# Reading a nanobody interface, side chain by side chain

The starting design is a 113-residue nanobody that sits against helices and loops of a putative pterin-4-alpha-carbinolamine dehydratase from the Patescibacteria group. Every structure and outcome here is a model's prediction rather than an experimental finding.

Target sequence: MKIHLTDKKCVACEGGIPPLTPDEIAVFQPQVSEWIVSKDGLSISRELTFKDFKEAVSFLNEVANVAEEEGHHPDINLHAFRKVSITLSTHAISGLSENDFIVAAKIDQLV

Starting nanobody: QVQLQESGGGLVQAGGSLRLSCAASGNTDSIYIMGWYRQAPGKEREFVAAISSDGNTGYADSVKGRFTISRDNAKNTVYLQMNSLKPEDTAVYYCASTVRAYWGQGTQVTVSS

Predicted complex (target, then binder):
Amino acid sequence: MKIHLTDKKCVACEGGIPPLTPDEIAVFQPQVSEWIVSKDGLSISRELTFKDFKEAVSFLNEVANVAEEEGHHPDINLHAFRKVSITLSTHAISGLSENDFIVAAKIDQLV
Amino acid sequence: QVQLQESGGGLVQAGGSLRLSCAASGNTDSIYIMGWYRQAPGKEREFVAAISSDGNTGYADSVKGRFTISRDNAKNTVYLQMNSLKPEDTAVYYCASTVRAYWGQGTQVTVSS
């Protein structure tokens, strides 16, 4: 059966598992192509621009629902009243996990 | 709980070919990416190739153009076609779910000169 990233649920990332390597990240990235991998390979981010402040805040509430449902939370920056930067990483492993890509794919469905 | 079982290893002369298989069983609906890793004697386990459920692939530089990973989602099986084999490819090849949560037992590939 074909499984998409958005079909998966985040799983608690226990310590002792190393972060995704660049080769592994490259296999995930085509499904979240609007997201930028950081230079050090430890996070992914996406910038979005909304019509106005209310739409930006409304979007962030939807992101909050996804994050709470998955138990995996991004860093969020709302600036210039309508610009949103979302950054995903997995603190327990100091890098990227499958959870970061799952949440990124689910956030993309809100756009 | 996922079980991974490799097969297809063996002894082959340089320039030859082998095809490895990895069958997944158990909770296979949880597997988005499957991949191959290898470990030569005295070396660290290294990435070889991976494939997502959507068909996206990635390869280590050392195997690009020689190895091809493919996936049969209906059979929950991943294949590694290894062509133009070199003695340097000698290793135990492990199948893994990506993020390395589940591993097979490994299959030996020996390439003689």
């Amino acid at each position: 059966m074909k499984i998409h990233l958005t079909d998966k649920k985040c799983v608690a990332c226990e310590g002792g598992i190393p972060p995704l390597t660049p080769d592994e990240i490259a296999v995930f990235q085509p499904q979240v192509s609007e997201w930028i991998v950081s230079k050090d390979g430890l996070s992914i981010s996406r910038e979005l621009t909304f019509k106005d402040f209310k739409e930006a805040v409304s979007f962030l509430n939807e992101v909050a629902n996804v994050a709470e449902e998955e138990g995996h939370h991004p860093d969020i920056n709302l600036h210039a009243f309508r610009k949103v930067s979302i950054t995903l990483s997995t603190h327990a492993i100091s890098g990227l996990s499958e959870n970061d890509f799952i949440v990124a794919a689910k956030i993309d469905q809100l756009v | 709980q996922v079980q991974l079982q490799e097969s297809g290893g063996g002894l082959v002369q340089a320039g030859g070919s082998l095809r490895l298989s990895c069958a997944a069983s158990g909770n296979t609906d949880s597997i988005y990416i499957m991949g191959w890793y290898r470990q030569a004697p005295g070396k660290e386990r290294e990435f070889v190739a991976a494939i997502s459920s959507d068909g996206n692939t990635g390869y280590a530089d050392s195997v690009k153009g020689r190895f091809t990973i493919s996936r049969d989602n209906a059979k929950n099986t991943v294949y590694l076609q290894m062509n133009s084999l070199k003695p340097e490819d000698t290793a135990v090849y492990y199948c893994a779910s990506t993020v390395r949560a589940y591993w097979g037992q490994g299959t030996q590939v020996t390439v003689s000169s």

Numbering runs sequentially along each chain, without an antibody scheme. All three binding loops (CDRs) take part. In CDR1, Y32 lies against target I3, H4, L5, K8 and F28, and I33 against target V27 and F28. In CDR2, S53, D54 and N56 meet target I3, H4 and P30, respectively. In CDR3, V99 touches target L20, and R100 forms a salt bridge with target E24. From the framework, Y37 hydrogen-bonds to that same glutamate, and F47 rests on target D23.

Each design is made from the best so far, called the parent sequence, and compared with it.

## CDR1 and the loops around it

Could D29H boost the binder's affinity for the target? No, predicted binding stays about level. Binder D29 only grazes target M1 and I3, and the histidine only grazes I3, so there seems to be little to gain or lose in this exchange. The parent sequence keeps its aspartate.

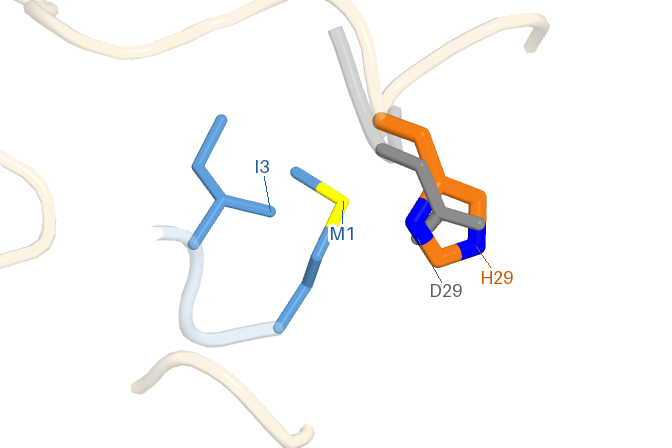
D29H beside target M1 and I3, with the old side chain in gray, the new one in orange and target residues in blue. Each close-up shows one of several predicted models, with close polar atoms joined by dashes; the text counts only contacts that most of the models share.

Does binding get worse or better with I33L, T98S and V99A together? Far better, the model predicts, and this design becomes the parent sequence. Binder L33 keeps the isoleucine's contacts with target V27 and F28 and adds E24. Leucine branches farther from the backbone, which may suit this helix surface. In CDR3, neither T98 nor S98 makes a lasting contact, while the smaller A99 largely lets go of target L20, and R100 gains a contact with target P18. No single substitution can be credited.

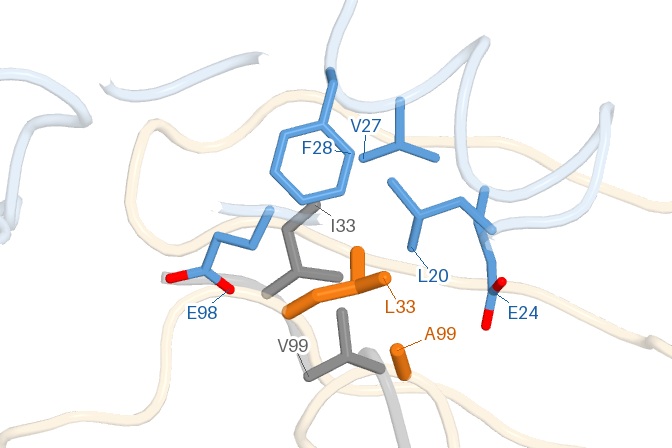
I33L and V99A among target L20, E24, V27, F28 and E98.

Does binding survive Y32I, N56A and G58W intact? No, it is predicted to weaken greatly. In the parent sequence, Y32 touches target L5, K8, F28 and E98, N56 hydrogen-bonds to target Q31, and G58 skims target V27. The new design cannot be placed reliably. Losing a ring, losing an amide or adding tryptophan's bulk could each be responsible.

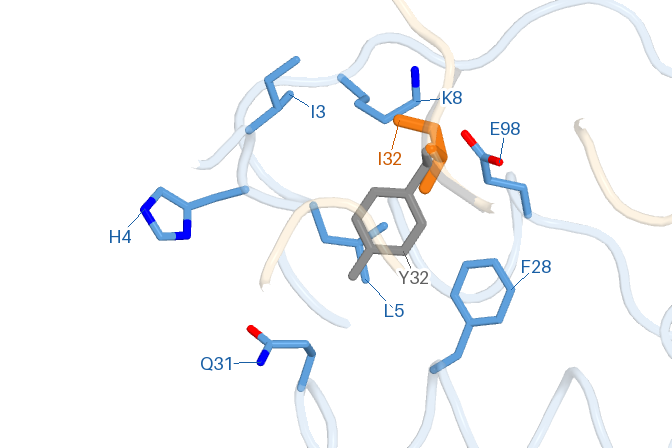
Y32I, laid onto the parent's pose, near target L5, K8, F28 and E98.

Could R100Q strengthen binding? No, it lowers the predicted affinity. Binder R100 pairs its positive charge with target E24 and hydrogen-bonds to the backbone of target P19. Glutamine still touches target P18 and hydrogen-bonds to E24, but gives up the salt bridge and the backbone bond. A shorter, neutral side chain apparently does only part of arginine's job.

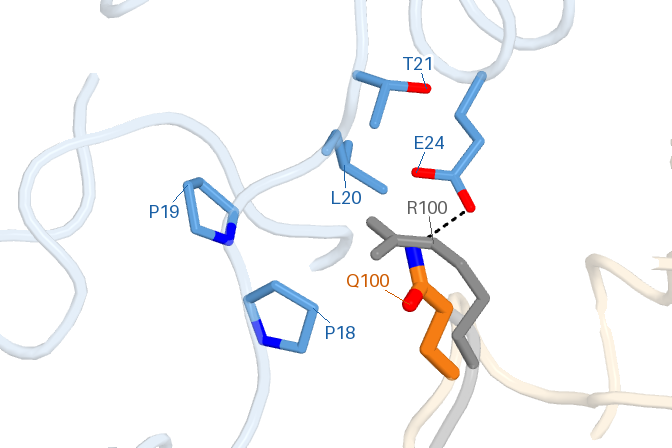
R100Q beside target P18, P19 and E24.

Is binding worse or better with Y32K, L33F and N56V? Far worse, by prediction, and no dependable pose emerges. The substitutions replace binder Y32's broad ring with a flexible, charged chain, put a larger group where L33 meets the target helix, and remove N56's amide. Their effects cannot be separated, though both designs that alter Y32 and N56 together fare badly.

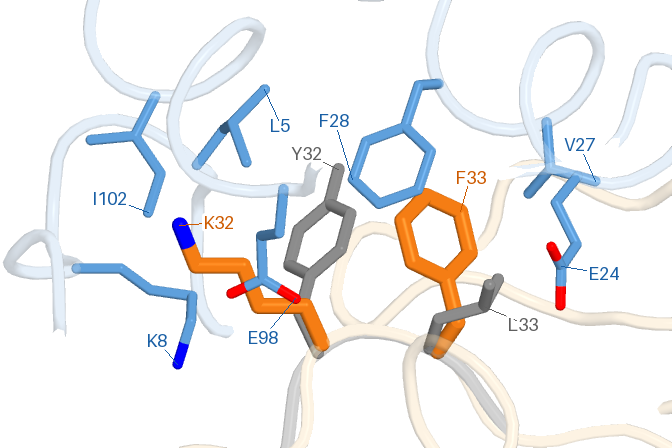
L33F and Y32K, laid onto the parent's pose, near target K8, E24, V27 and F28.

## CDR2 and the edge of CDR1

Does binding come through N56L unharmed? No, the modelled affinity drops sharply. Binder N56 lies against target V27 and P30 and hydrogen-bonds to Q31. Leucine touches target P30 and Q31, but its side chain cannot form that bond, and binder D54 switches its hydrogen bond from target H4 to Q31. This spot seems to prefer a small polar group.

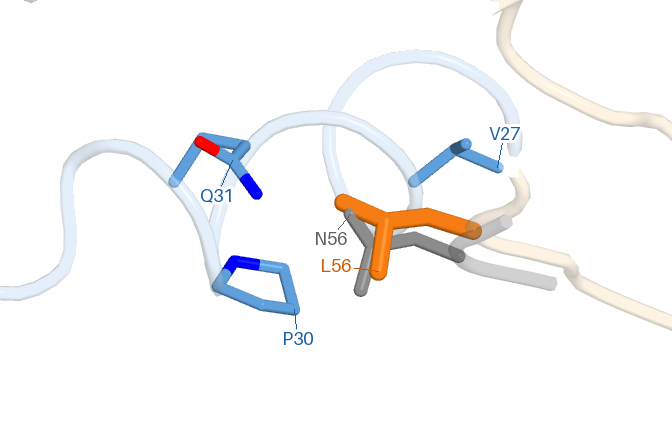
N56L beside target V27, P30 and Q31.

Could D29F tighten the binder's hold? No, it is expected to loosen it greatly. Binder D29 only brushes target K8, and phenylalanine finds no consistent partner. Elsewhere, binder S30, D54 and N56 lose their hydrogen bonds to target K8, H4 and Q31. Since histidine is tolerated in the starting design, lost charge alone is an unlikely cause; a hydrophobic ring may instead shift how the loops sit.

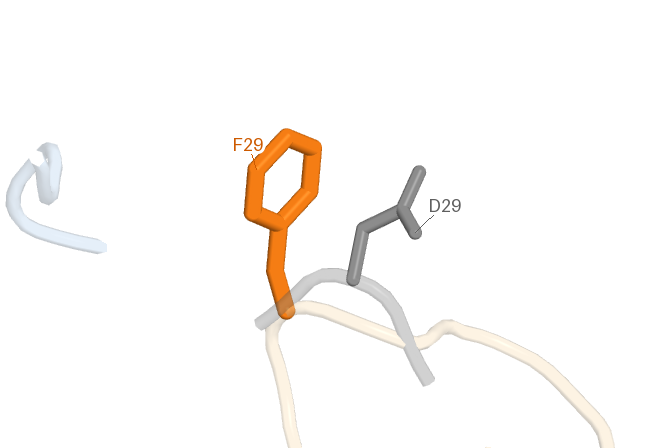
D29F, with the old binder laid onto the new pose and no target residue near enough to draw.

Which way does binding move with S52A? It gets worse in the prediction. Both side chains merely skim target V27, so direct contact does not explain the result. Hydrogen bonds rearrange nearby, and those from binder D54 and N56 to target H4 and Q31 disappear. The serine hydroxyl may help shape CDR2.

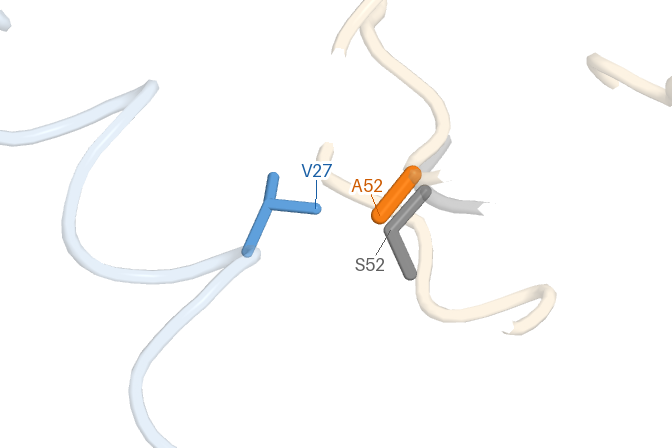
S52A beside target V27.

Does binding withstand D54P? No, the computed affinity falls a long way. Binder D54 hydrogen-bonds to target H4 and rests on Q31, whereas proline makes only glancing contact with them and with target K2 and I3. Proline has no polar side-chain group and restricts the backbone, and either property could matter here.

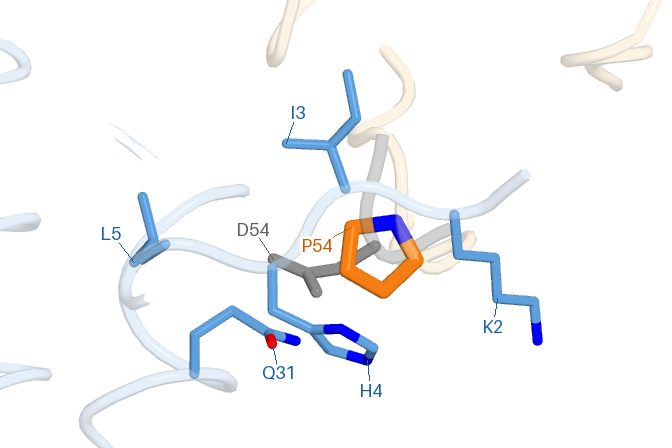
D54P near target K2, I3, H4 and Q31.

Could S53L raise affinity? No, a large decrease is predicted. Binder S53 both touches target I3 and hydrogen-bonds to its backbone. Leucine keeps the contact but loses the bond, and binder D54 and N56 lose their bonds to target H4 and Q31. Despite the hydrophobic neighbour, more hydrocarbon seems a poor trade for a polar group.

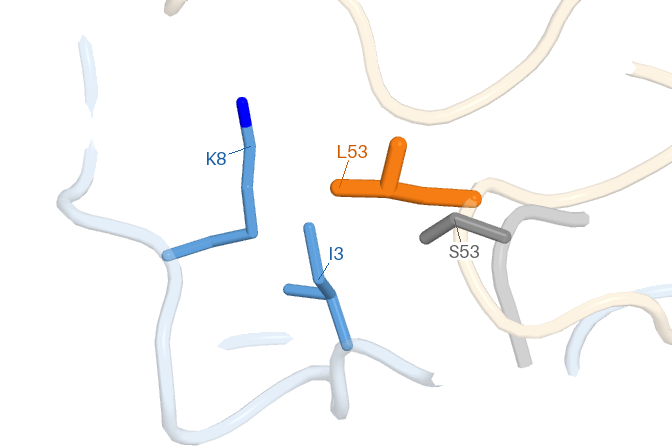
S53L beside target I3 and K8.

Does S52P make binding worse or better? Worse, according to the model. Proline sits more firmly on target V27 than serine does, but binder N56 comes away from target V27 and P30, and binder D54 from target Q31. As with alanine, replacing this serine appears to disturb its neighbours in the loop.

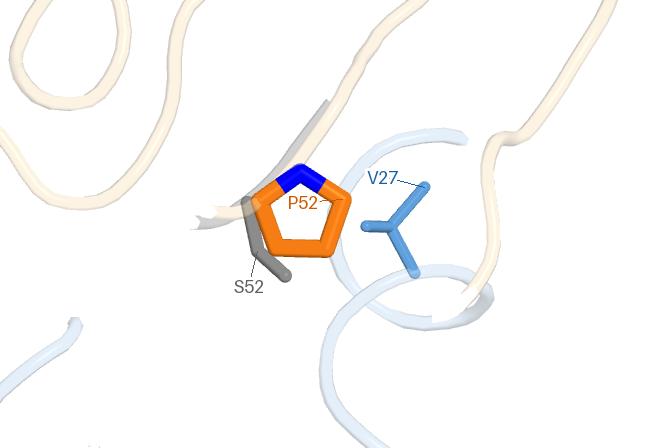
S52P beside target V27.

Is binding left intact by N56Q? No, it is predicted to weaken. Glutamine carries the same amide one carbon farther out. It touches target Q31, but loses asparagine's hydrogen bond there and the contacts with target V27 and P30. The penalty is smaller than with leucine, suggesting that polarity helps but length matters too.

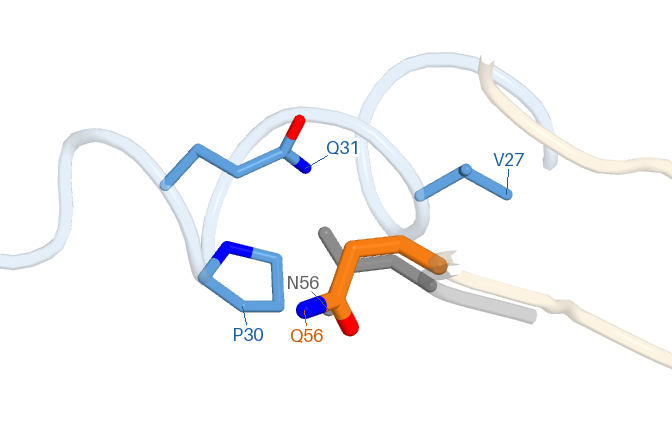
N56Q beside target V27, P30 and Q31.

Could S53F improve binding? No, predicted binding is far weaker. A bulky ring replaces the serine that bonds to the backbone of target I3, and the model cannot settle on a placement, so the new contacts are unknown. Together with leucine, this suggests that large hydrophobic groups do not suit binder position 53.

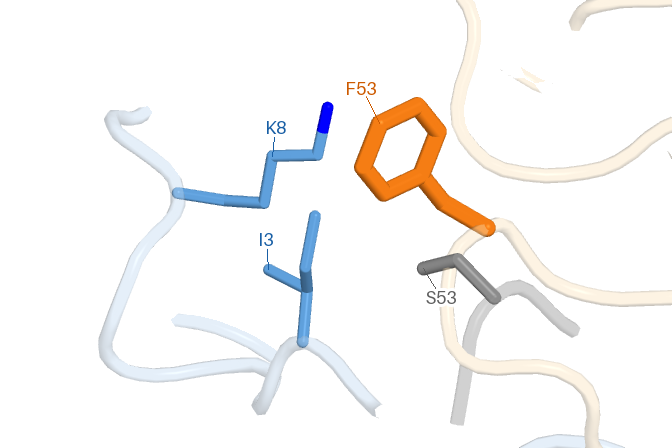
S53F near target I3 and K8.

## CDR3 and the contacts around target K8

Do D29L, I31V and A99T leave binding worse or better? Much worse, in the model. Binder L29 loses the aspartate's faint contact with target K8, while V31 brushes that lysine just as I31 does. Binder T99 rests on target I17, whereas alanine skims target P18, L20 and E24. The bonds from binder D54 and N56 to target H4 and Q31 vanish again, but the responsible substitution cannot be singled out.

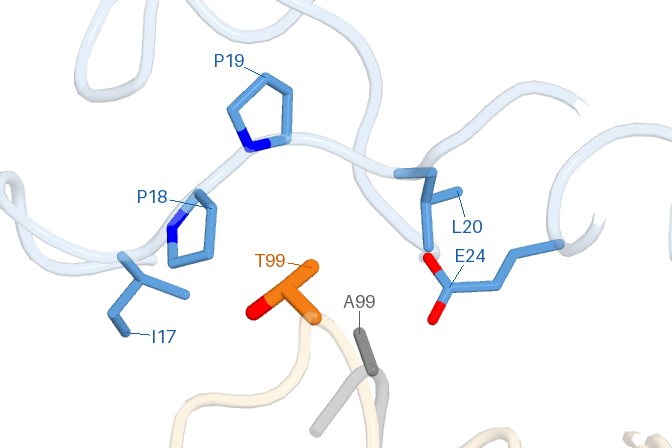
A99T near target I17, P18, L20 and E24.

Does binding survive S53E intact? Yes, and it is predicted to improve, so this design becomes the parent sequence. Glutamate gives up serine's contacts with target I3, but touches and hydrogen-bonds to target H4 and forms a salt bridge with target K8. Binder D54 now bonds to the backbone of target H4, and binder Y32 also touches that histidine. Size alone therefore seems not to be the trouble with leucine and phenylalanine: a longer side chain can fit when its tip has polar partners.

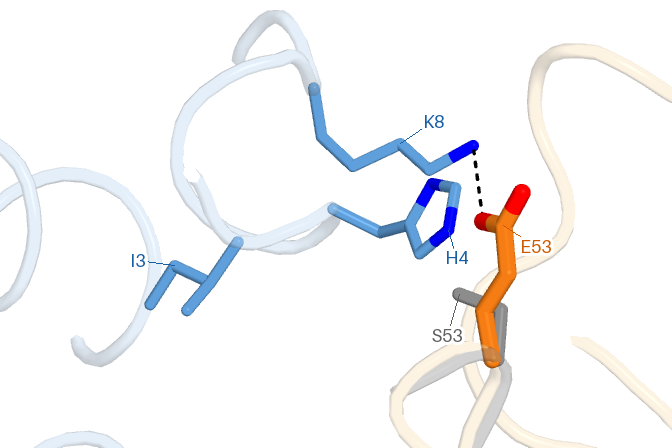
S53E beside target I3, H4 and K8.

Could E53S, S98L and A99V together boost affinity? No, the expected loss is large, and the pose becomes uncertain. Returning to serine removes the charge that pairs with target K8. Binder S98 and A99, both in light contact with target E98, become bulkier and more hydrophobic. The reversal at position 53 probably contributes, given the previous design, but the share of the CDR3 substitutions is unknown.

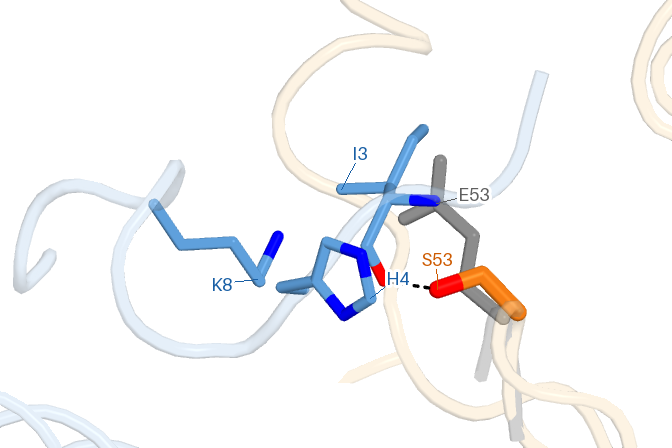
E53S near target I3, H4 and K8.

Does binding get worse or better with A101G? Better, the model predicts, and the substitution is carried forward. Binder A101 rests on target I17, which glycine only grazes, but the rest of CDR3 finds new partners. Binder S98 hydrogen-bonds to target E24, and binder A99 settles against target E98. Binder R100 leaves target P18, P19 and E24 and bonds to the backbone of target K9. Glycine's small size and backbone freedom may permit this rearrangement.

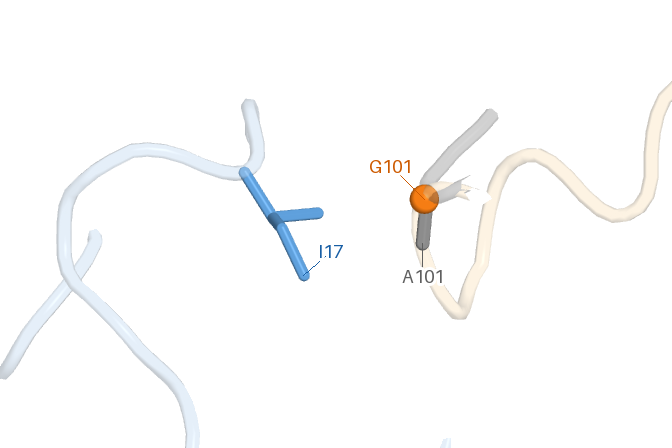
A101G beside target I17.

## The interface as a whole

The best design overall carries I33L, S53E, T98S, V99A and A101G. It is predicted to bind far better than the starting design, and its interface is modelled with confidence.

Final nanobody: QVQLQESGGGLVQAGGSLRLSCAASGNTDSIYLMGWYRQAPGKEREFVAAISEDGNTGYADSVKGRFTISRDNAKNTVYLQMNSLKPEDTAVYYCASSARGYWGQGTQVTVSS

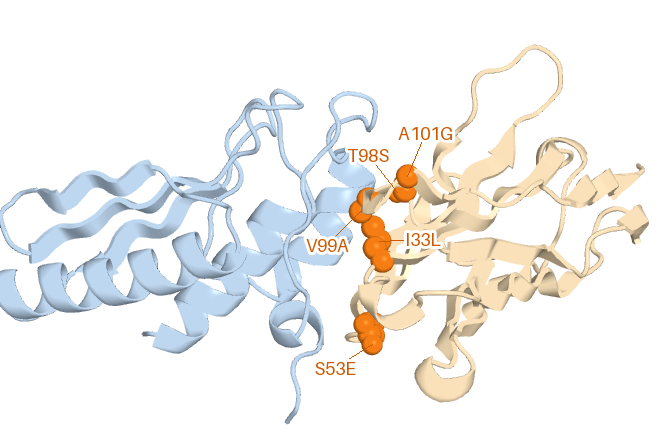
The whole final complex, with the target in pale blue, the binder in pale orange and side chains that differ from the start as orange spheres.

The predictions favor a hydrophobic centre with polar contacts around it. At the centre, binder Y32 lays an aromatic ring against target H4, L5, K8 and F28, and the aliphatic L33 covers target E24, V27 and F28, although neither position is tested alone. Framework Y37 and F47 keep their contacts with target E24 and D23.

In CDR2, the predictions favor serine at 52, glutamate at 53 to reach target H4 and K8, aspartate at 54 beside the backbone of target H4 and L5, and a short amide at 56 against target V27 and P30. In CDR3, they favor small residues at 98, 99 and 101 around arginine at 100, which in the final design touches target V11 and forms a salt bridge with target E98.

They disfavor phenylalanine at binder position 29, large hydrophobic groups at 53, alanine or proline at 52, proline at 54, leucine or glutamine at 56, and neutral glutamine at 100. On this target, the modelled gains tend to come with matched charges and room for the loops to settle, while extra hydrophobic bulk at polar positions is best avoided.